Shaping a nanobody against steroid delta-isomerase

The target is steroid delta-isomerase from Mycobacteriales. Its site combines a helix with neighbouring strands and loops, offering nonpolar side chains bordered by acidic ones.

Target sequence: MPSAEEIKKIVESYVDLVANGTPEQVADLYAADATVEDPIGADIRNTRESLIEFYGVIAAMDKVTSELHWSKIAGDTAVFEFTLITEAGGSAFKITPVDIMVFDNDGKIKTMRAVWSAEDLQTL

Starting nanobody: QVQLQESGGGLVQPGGSLRLSCAASGFTLDPYVMSWVRQAPGEGREWVSYISATGTRKYYARSVKGRFTIARDNVKNTLYLLMDSLKSDDTAVYYCARIPVLDFYLGGPWHWGQGTQVTVSS

Backbone model:
């Protein structure tokens, strides 16, 4: 099991890579059998191709910025809040989800559940 | 009415090239992330490529990276897929898709064209 400090660094990498990396780099943080529920209640993404599809749309925005606000680490679990701002076609959108990640013994994300709803999405 | 019309498909030998076009009507391309998606017979949809609204960011599925090039011409309101080094595994109906950003976040449906058949066969 990775240490709390190692998990914190992985969370920081996730937030950075979503905005500044490739969708493949983001998918590489996940275990092969990982599941992603983003937001809570959406269809589960459970294949590498579906993760690359999802993060690829974000990466294809004209501008993407992210900022990690806080994280809490306990055992195999991280809970953290970050802001994602995406810009496409002169419009900008802001969301500040709270993500819940459970890690495996190799430090890969086994589950990710993003807590946010439609009223949290802001058009800027 | 939002409409996307793909063209440029056909029968080609392995190693060959094709250029697909997608003409948009009822809307302008310029504010949208656009995509190519393909579907082989009896299979689910497979993402091929994305291009940003300004065309400055482009992403490709691993299976086509280095062989396919996505491009857009916002003046002509047309999306393109340049396909080189075609393989039998590329045989599929190719669809152009519009990704409205709000619908992406909210899980809404993408808008699709009617598709163009690409067949790679010796």
């Amino acid at each position: 099991m990775p240490s709390a400090e190692e998990i914190k660094k992985i969370v920081e990498s996730y937030v950075d890579l979503v905005a500044n990396g490739t969708p493949e780099q983001v998918a590489d943080l996940y275990a092969a059998d990982a599941t992603v529920e983003d937001p809570i209640g959406a269809d589960i993404r459970n294949t590498r191709e579906s993760l690359i599809e999802f993060y690829g749309v974000i990466a294809a925005m004209d501008k993407v910025t992210s900022e990690l606000h806080w994280s809490k680490i306990a055992g195999d679990t991280a809970v953290f809040e970050f802001t994602l701002i995406t810009e496409a076609g002169g419009s900008a959108f802001k969301i500040t989800p709270v993500d819940i990640m459970v890690f495996d013994n190799d430090g890969k994300i086994k589950t990710m559940r993003a807590v946010w709803s439609a009223e949290d999405l802001q058009t800027l | 009415q939002v409409q996307l019309q793909e063209s440029g498909g056909g029968l080609v030998q392995p190693g060959g090239s094709l250029r697909l076009s997608c003409a948009a009507s009822g809307f302008t391309l310029d504010p949208y992330v656009m995509s190519w998606v393909r579907q082989a017979p009896g299979e689910g949809r497979e993402w091929v490529s994305y291009i940003s609204a300004t065309g400055t960011r482009k992403y490709y599925a691993r299976s086509v990276k280095g062989r396919f090039t996505i491009a857009r011409d916002n003046v002509k309101n047309t999306l393109y897929l340049l396909m080189d080094s075609l393989k039998s595994d590329d045989t599929a109906v190719y669809y152009c898709a519009r990704i409205p950003v709000l619908d992406f976040y909210l899980g809404g449906p993408w808008h699709w064209g009617q598709g163009t058949q690409v067949t790679v066969s010796s």

All structures and outcomes here come from computational prediction, and none is measured. Numbering runs sequentially along each chain, without an antibody scheme. Every replacement is made in the binder, starting from the current lead, the best design so far.

Would a Thr54His and Arg57Val variant lose grip on the target? In the CDR2 loop, Thr54 hydrogen-bonds to target Asp62, and Arg57 to the backbone of target Ala59 and Met61. Yes, its predicted grip loosens. His54 touches Asp62 and Val57 touches target Ala60, but the hydrogen bonds vanish, which may explain the decline.

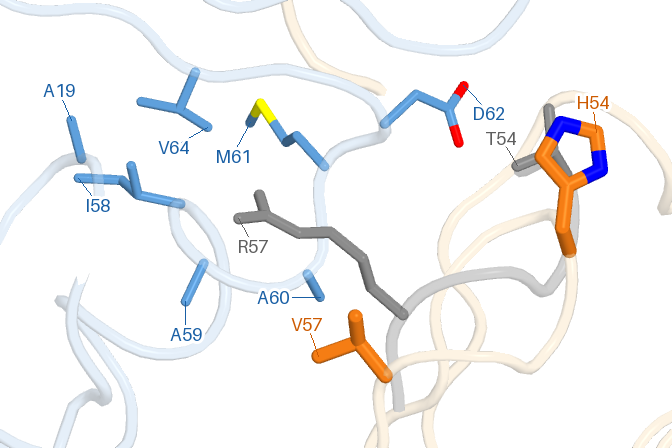
Arg57Val and Thr54His near target Ala59 to Asp62, with old side chains gray, new ones orange and target residues blue. These views use one predicted model apiece and draw its polar contacts as dashes; the text goes by what most predictions agree on, which may be fewer bonds.

Could Val33Phe and Val101Ile give a tighter hold? Val33 in CDR1 touches target Ala60 and Met61, while Val101 in CDR3 touches target Met61 and Phe93. No, the modelled hold is looser. Both new residues reach target Ala88, but binder Thr54 loses a hydrogen bond to target Asp62, suggesting that the added bulk shifts CDR2.

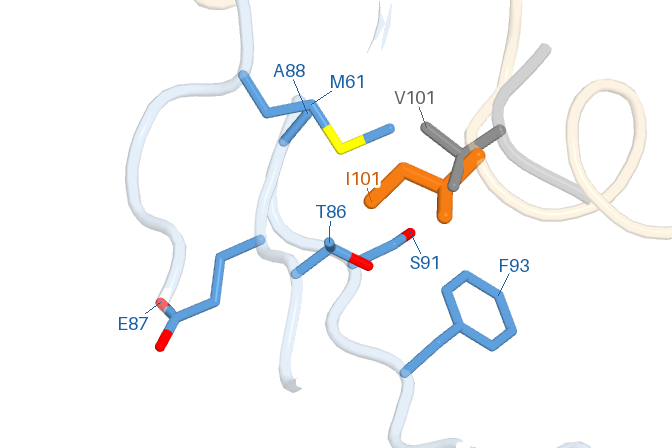
Val101Ile near target Met61, Ala88 and Phe93.

Are Tyr50Lys and Thr54Gly bad news for binding? Tyr50 lies along the target helix, hydrogen-bonding to its Glu53 backbone, while Thr54 holds target Asp62. Yes, the prediction is very bad news. No reliable bound arrangement emerges, perhaps because two CDR2 supports change together.

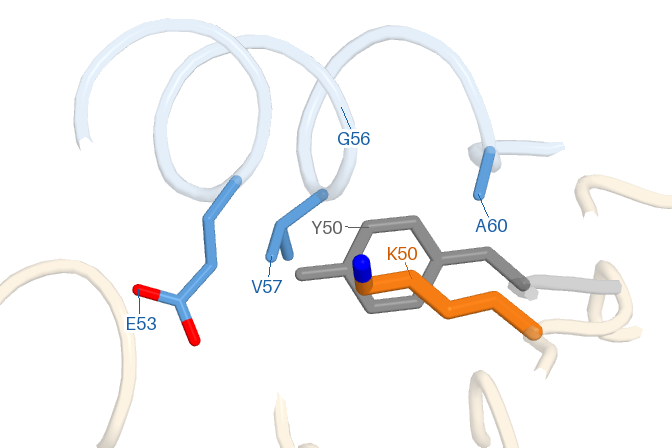
Tyr50Lys near target Glu53, Gly56, Val57 and Ala60.

Would Arg57Phe, Val101Met and Phe104Leu loosen the grip? Arg57 bonds to target backbone, Val101 meets target Met61 and Phe93, and Phe104 rests against target Phe54, Val57 and Ile58. Yes, the predicted grip loosens greatly. The binder cannot be placed with confidence, so contacts cannot single out a cause.

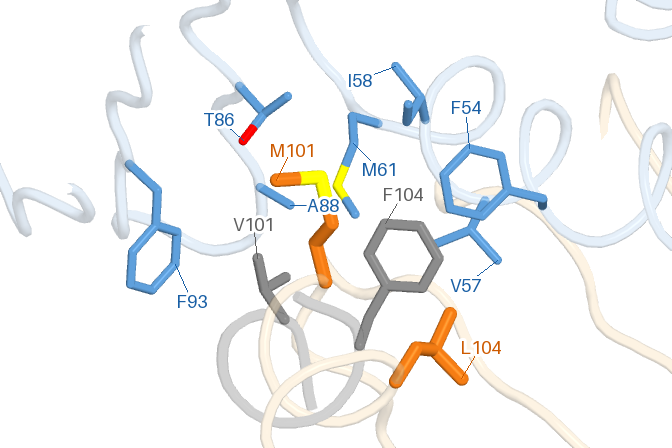
Val101Met and Phe104Leu near target Phe54, Ile58, Met61 and Phe93.

Could Ser52Asn and Phe104Met tighten the hold? Ser52 hydrogen-bonds to target Asp62, and Phe104 covers the helix's nonpolar face. No, the computed hold is looser. Met104 trades target Phe54 for Met61. Asn52 still bonds to Asp62, but binder Thr54 loses that partner, possibly crowded out by the longer side chain.

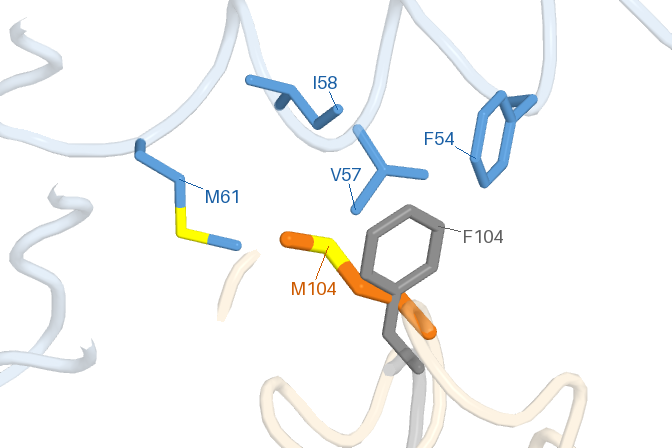
Phe104Met near target Phe54, Val57, Ile58 and Met61.

May I ask whether Asp30Phe, Arg57Ser and Tyr105Thr are bad news? Asp30 grazes target Gly89, Arg57 bonds to target backbone, and Tyr105 hydrogen-bonds to target Thr86 while touching Trp116 and Leu121. Yes, they are very bad news for predicted binding. The placement becomes uncertain, plausibly because serine and threonine fall short of the old partners.

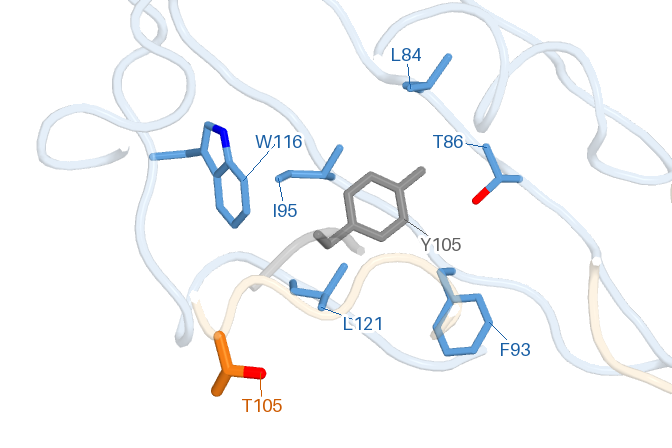
Tyr105Thr, overlaid on the earlier design's pose, near target Thr86, Trp116 and Leu121.

Would a variant with Tyr59Val, Val101Met and Phe104Glu lose grip? Tyr59 touches target Pro23, Ala59 and Ala60, while Val101 and Phe104 cover nonpolar patches. No, its predicted grip stays about the same. Val59 meets target Thr22, Pro23 and Ala59, but Met101 and Glu104 make no lasting contact. A new salt bridge from binder Arg62 to target Glu24 may compensate. The current lead stays.

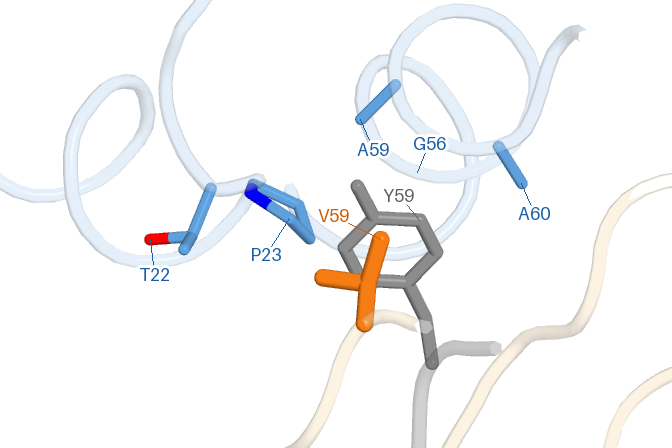
Tyr59Val near target Thr22, Pro23 and Ala59.

Could Ile51Leu, Arg57Phe and Tyr59Trp strengthen the hold? Ile51 only brushes target Ala60, while Arg57 and Tyr59 both bond to the backbone of target Ala59. No, the expected hold is far looser. No dependable arrangement appears, and two bulkier rings may fit poorly against this stretch of backbone.

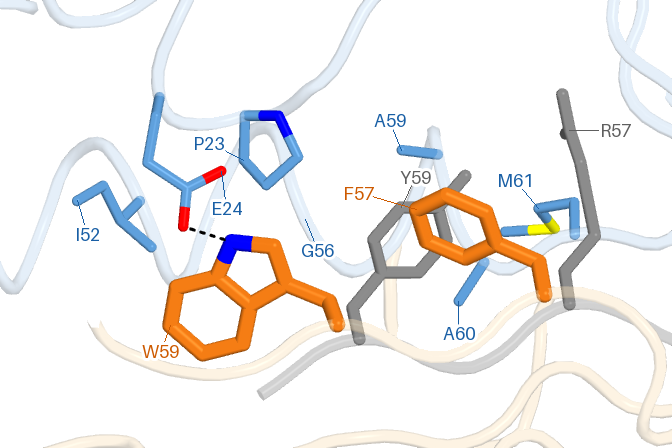
Tyr59Trp and Arg57Phe near target Pro23, Ala59 and Met61.

Do Tyr50Trp, Arg57Met and Leu102Tyr spell bad news? Tyr50 and Arg57 bond to target backbone, and Leu102 touches target Phe93 and Leu121. Yes, predicted binding suffers greatly. The binder's position is unresolved, though crowding and the loss of arginine's hydrogen-bond donors are possible causes.

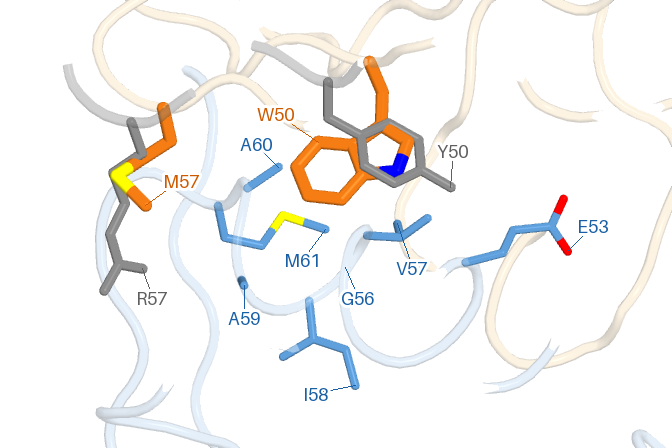
Tyr50Trp and Arg57Met near target Glu53, Ala59 and Met61.

Would Val33Ile and Val101Met cost the binder grip? Both valines touch target Met61, with Val33 also on target Ala60 and Val101 on target Phe93. No, the modelled grip is about the same. Ile33 keeps its partners and Met101 moves to target Ala88, apparently an even nonpolar exchange. The starting design remains the current lead.

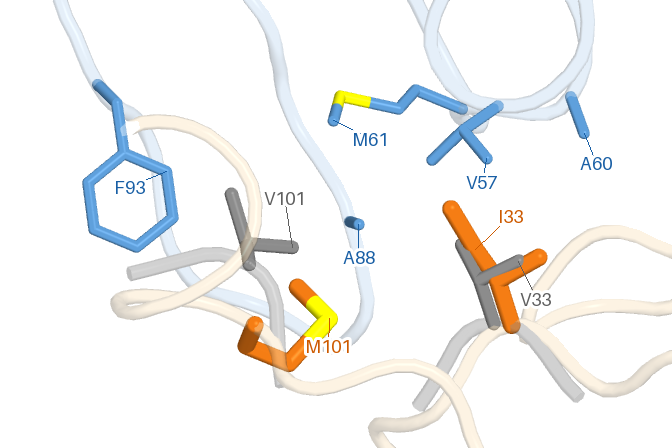
Val101Met and Val33Ile near target Ala60, Met61 and Ala88.

Could Ala53His and Pro100Leu give a tighter hold? Ala53 skims target Asp62 and Gly89, and Pro100 has no lasting target contact. Yes, the predicted hold is tighter, and both enter the current lead. His53 hydrogen-bonds to Asp62, binder Pro31 bonds to Gly89, and binder Lys65 pairs with target Glu24, although two other bonds to Asp62 disappear. Histidine's reach may help, but Leu100, still out of contact, could also reshape CDR3.

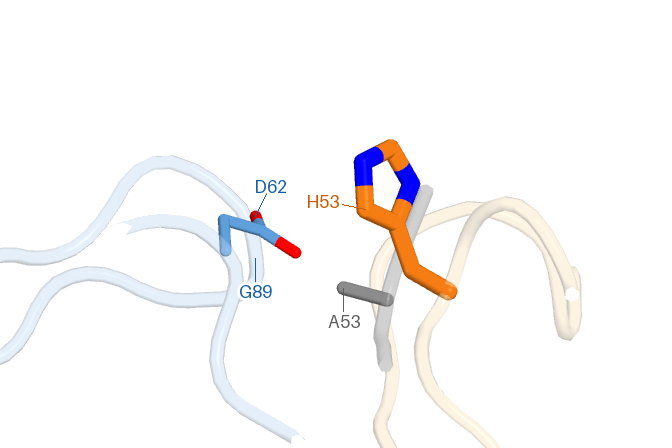
Ala53His near target Asp62 and Gly89.

Are Tyr32Asn, Tyr50Leu and Arg57Lys bad news? Tyr32 has no stable target partner, Tyr50 bonds to target Glu53, and Arg57 to target Ala59 and Met61. No, they are good news for predicted binding, and all three are carried forward. Asn32 stays out of contact, and Leu50 touches the helix without a hydrogen bond. Lys57 keeps arginine's backbone bonds and adds contact with target Ala60, which may contribute.

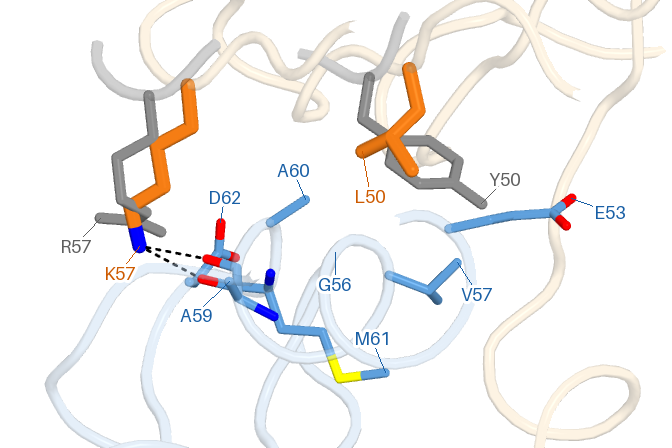
Tyr50Leu and Arg57Lys near target Glu53, Ala59, Ala60 and Met61.

Would Leu50Tyr, Ile99Met and Tyr105Ala loosen the grip? Leu50 touches target Glu53 and Gly56, Ile99 touches target Val57, and Tyr105 meets target Thr86, Trp116 and Leu121. Yes, the computed grip loosens sharply. No trustworthy placement remains, perhaps because alanine leaves the ring's space empty.

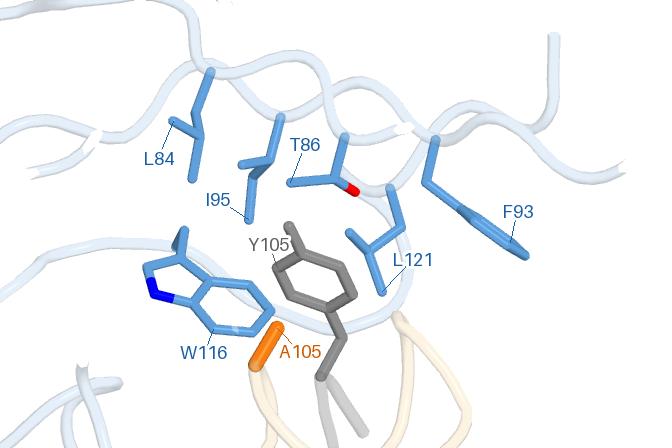
Tyr105Ala near target Thr86, Trp116 and Leu121.

Could Ser52His and Val101Ile tighten the hold? Ser52 now touches target Ala60, and Val101 meets target Met61 and Phe93. No, the predicted hold is much looser. His52 gains hydrogen bonds to target Ala60 and Asp62, Ile101 adds target Ala88, and binder Lys57 leaves Ala60. These contacts do not explain so large a drop.

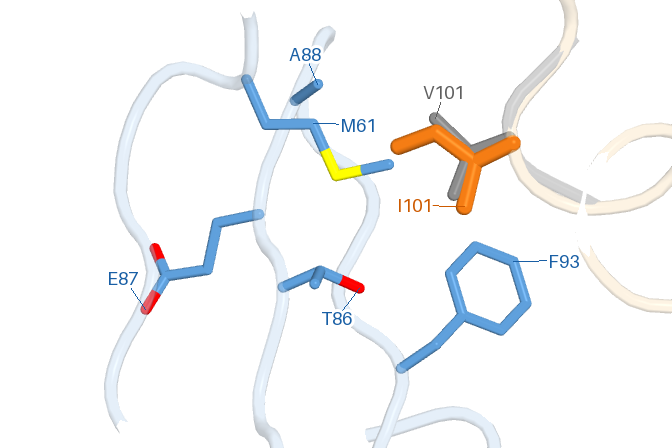
Val101Ile near target Met61, Ala88 and Phe93.

May I ask whether Leu50Tyr and Pro109Ser are bad news? Leu50 rests on target Glu53 and Gly56, while Pro109 in CDR3 has no lasting target contact. No, they are very good news for predicted binding, and both join the current lead. Tyr50 hydrogen-bonds to the backbone of target Ile52 and Glu53, as leucine's side chain cannot. Ser109 stays out of contact but may relax the loop, so the credit cannot be divided.

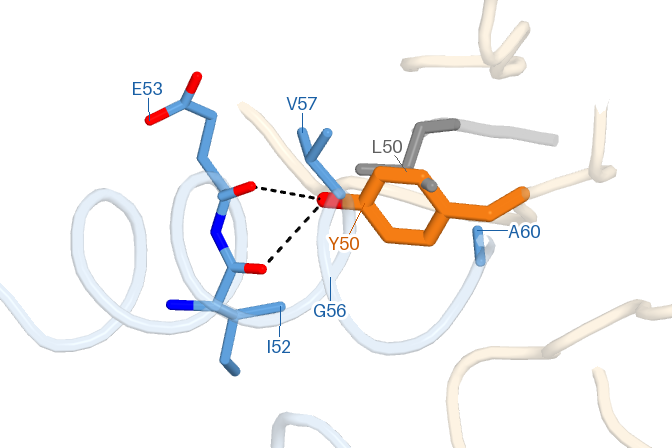
Leu50Tyr near target Ile52, Glu53, Gly56 and Ala60.

Would a Tyr50Pro and Tyr105Trp variant lose grip? Tyr50 bonds to the helix backbone, and Tyr105 bonds to target Thr86 while touching Phe93 and Leu121. No, its predicted grip stays about the same, and the current lead stands. Pro50 keeps its packing but loses the bonds. Trp105 spreads across a hydrophobic target pocket including Ile58, Leu84, Ile95 and Trp116, possibly offsetting that loss.

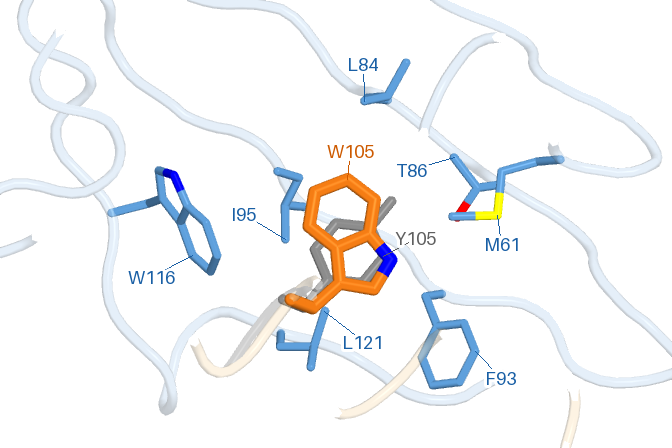
Tyr105Trp near target Leu84, Phe93, Ile95 and Trp116.

The best design overall carries Tyr32Asn, Ala53His, Arg57Lys, Pro100Leu and Pro109Ser, with Tyr50 restored. Its interface is confidently modelled, and its predicted binding is far better than at the start.

Final nanobody: QVQLQESGGGLVQPGGSLRLSCAASGFTLDPNVMSWVRQAPGEGREWVSYISHTGTKKYYARSVKGRFTIARDNVKNTLYLLMDSLKSDDTAVYYCARILVLDFYLGGSWHWGQGTQVTVSS

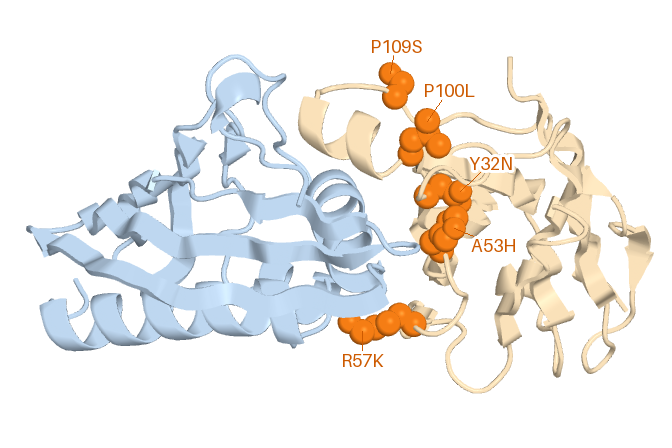
The final complex, with the target pale blue, the binder pale orange and side chains that differ from the start as orange spheres.

What does this target want from a binder? The predictions favor a polar CDR2 around target Asp62, where binder Ser52, Thr54 and Thr56 supply hydrogen bonds, with His53 nearby. Binder Tyr50 and Tyr59 bond to the helix backbone, though each can be replaced in some combinations. Position 57 seems to need a long, positive side chain, lysine or arginine.

The predictions also favor nonpolar cover from binder Val33, Ile99, Val101 and Leu102 over target Val57, Met61 and Phe93, and a large aromatic at binder position 105. Binder Phe104 appears less essential. They discourage uncharged residues at 57, small ones at 105, larger ones at 52, isoleucine at 101 and the loss of Thr54. Because replacements always come in groups, each preference remains an inference.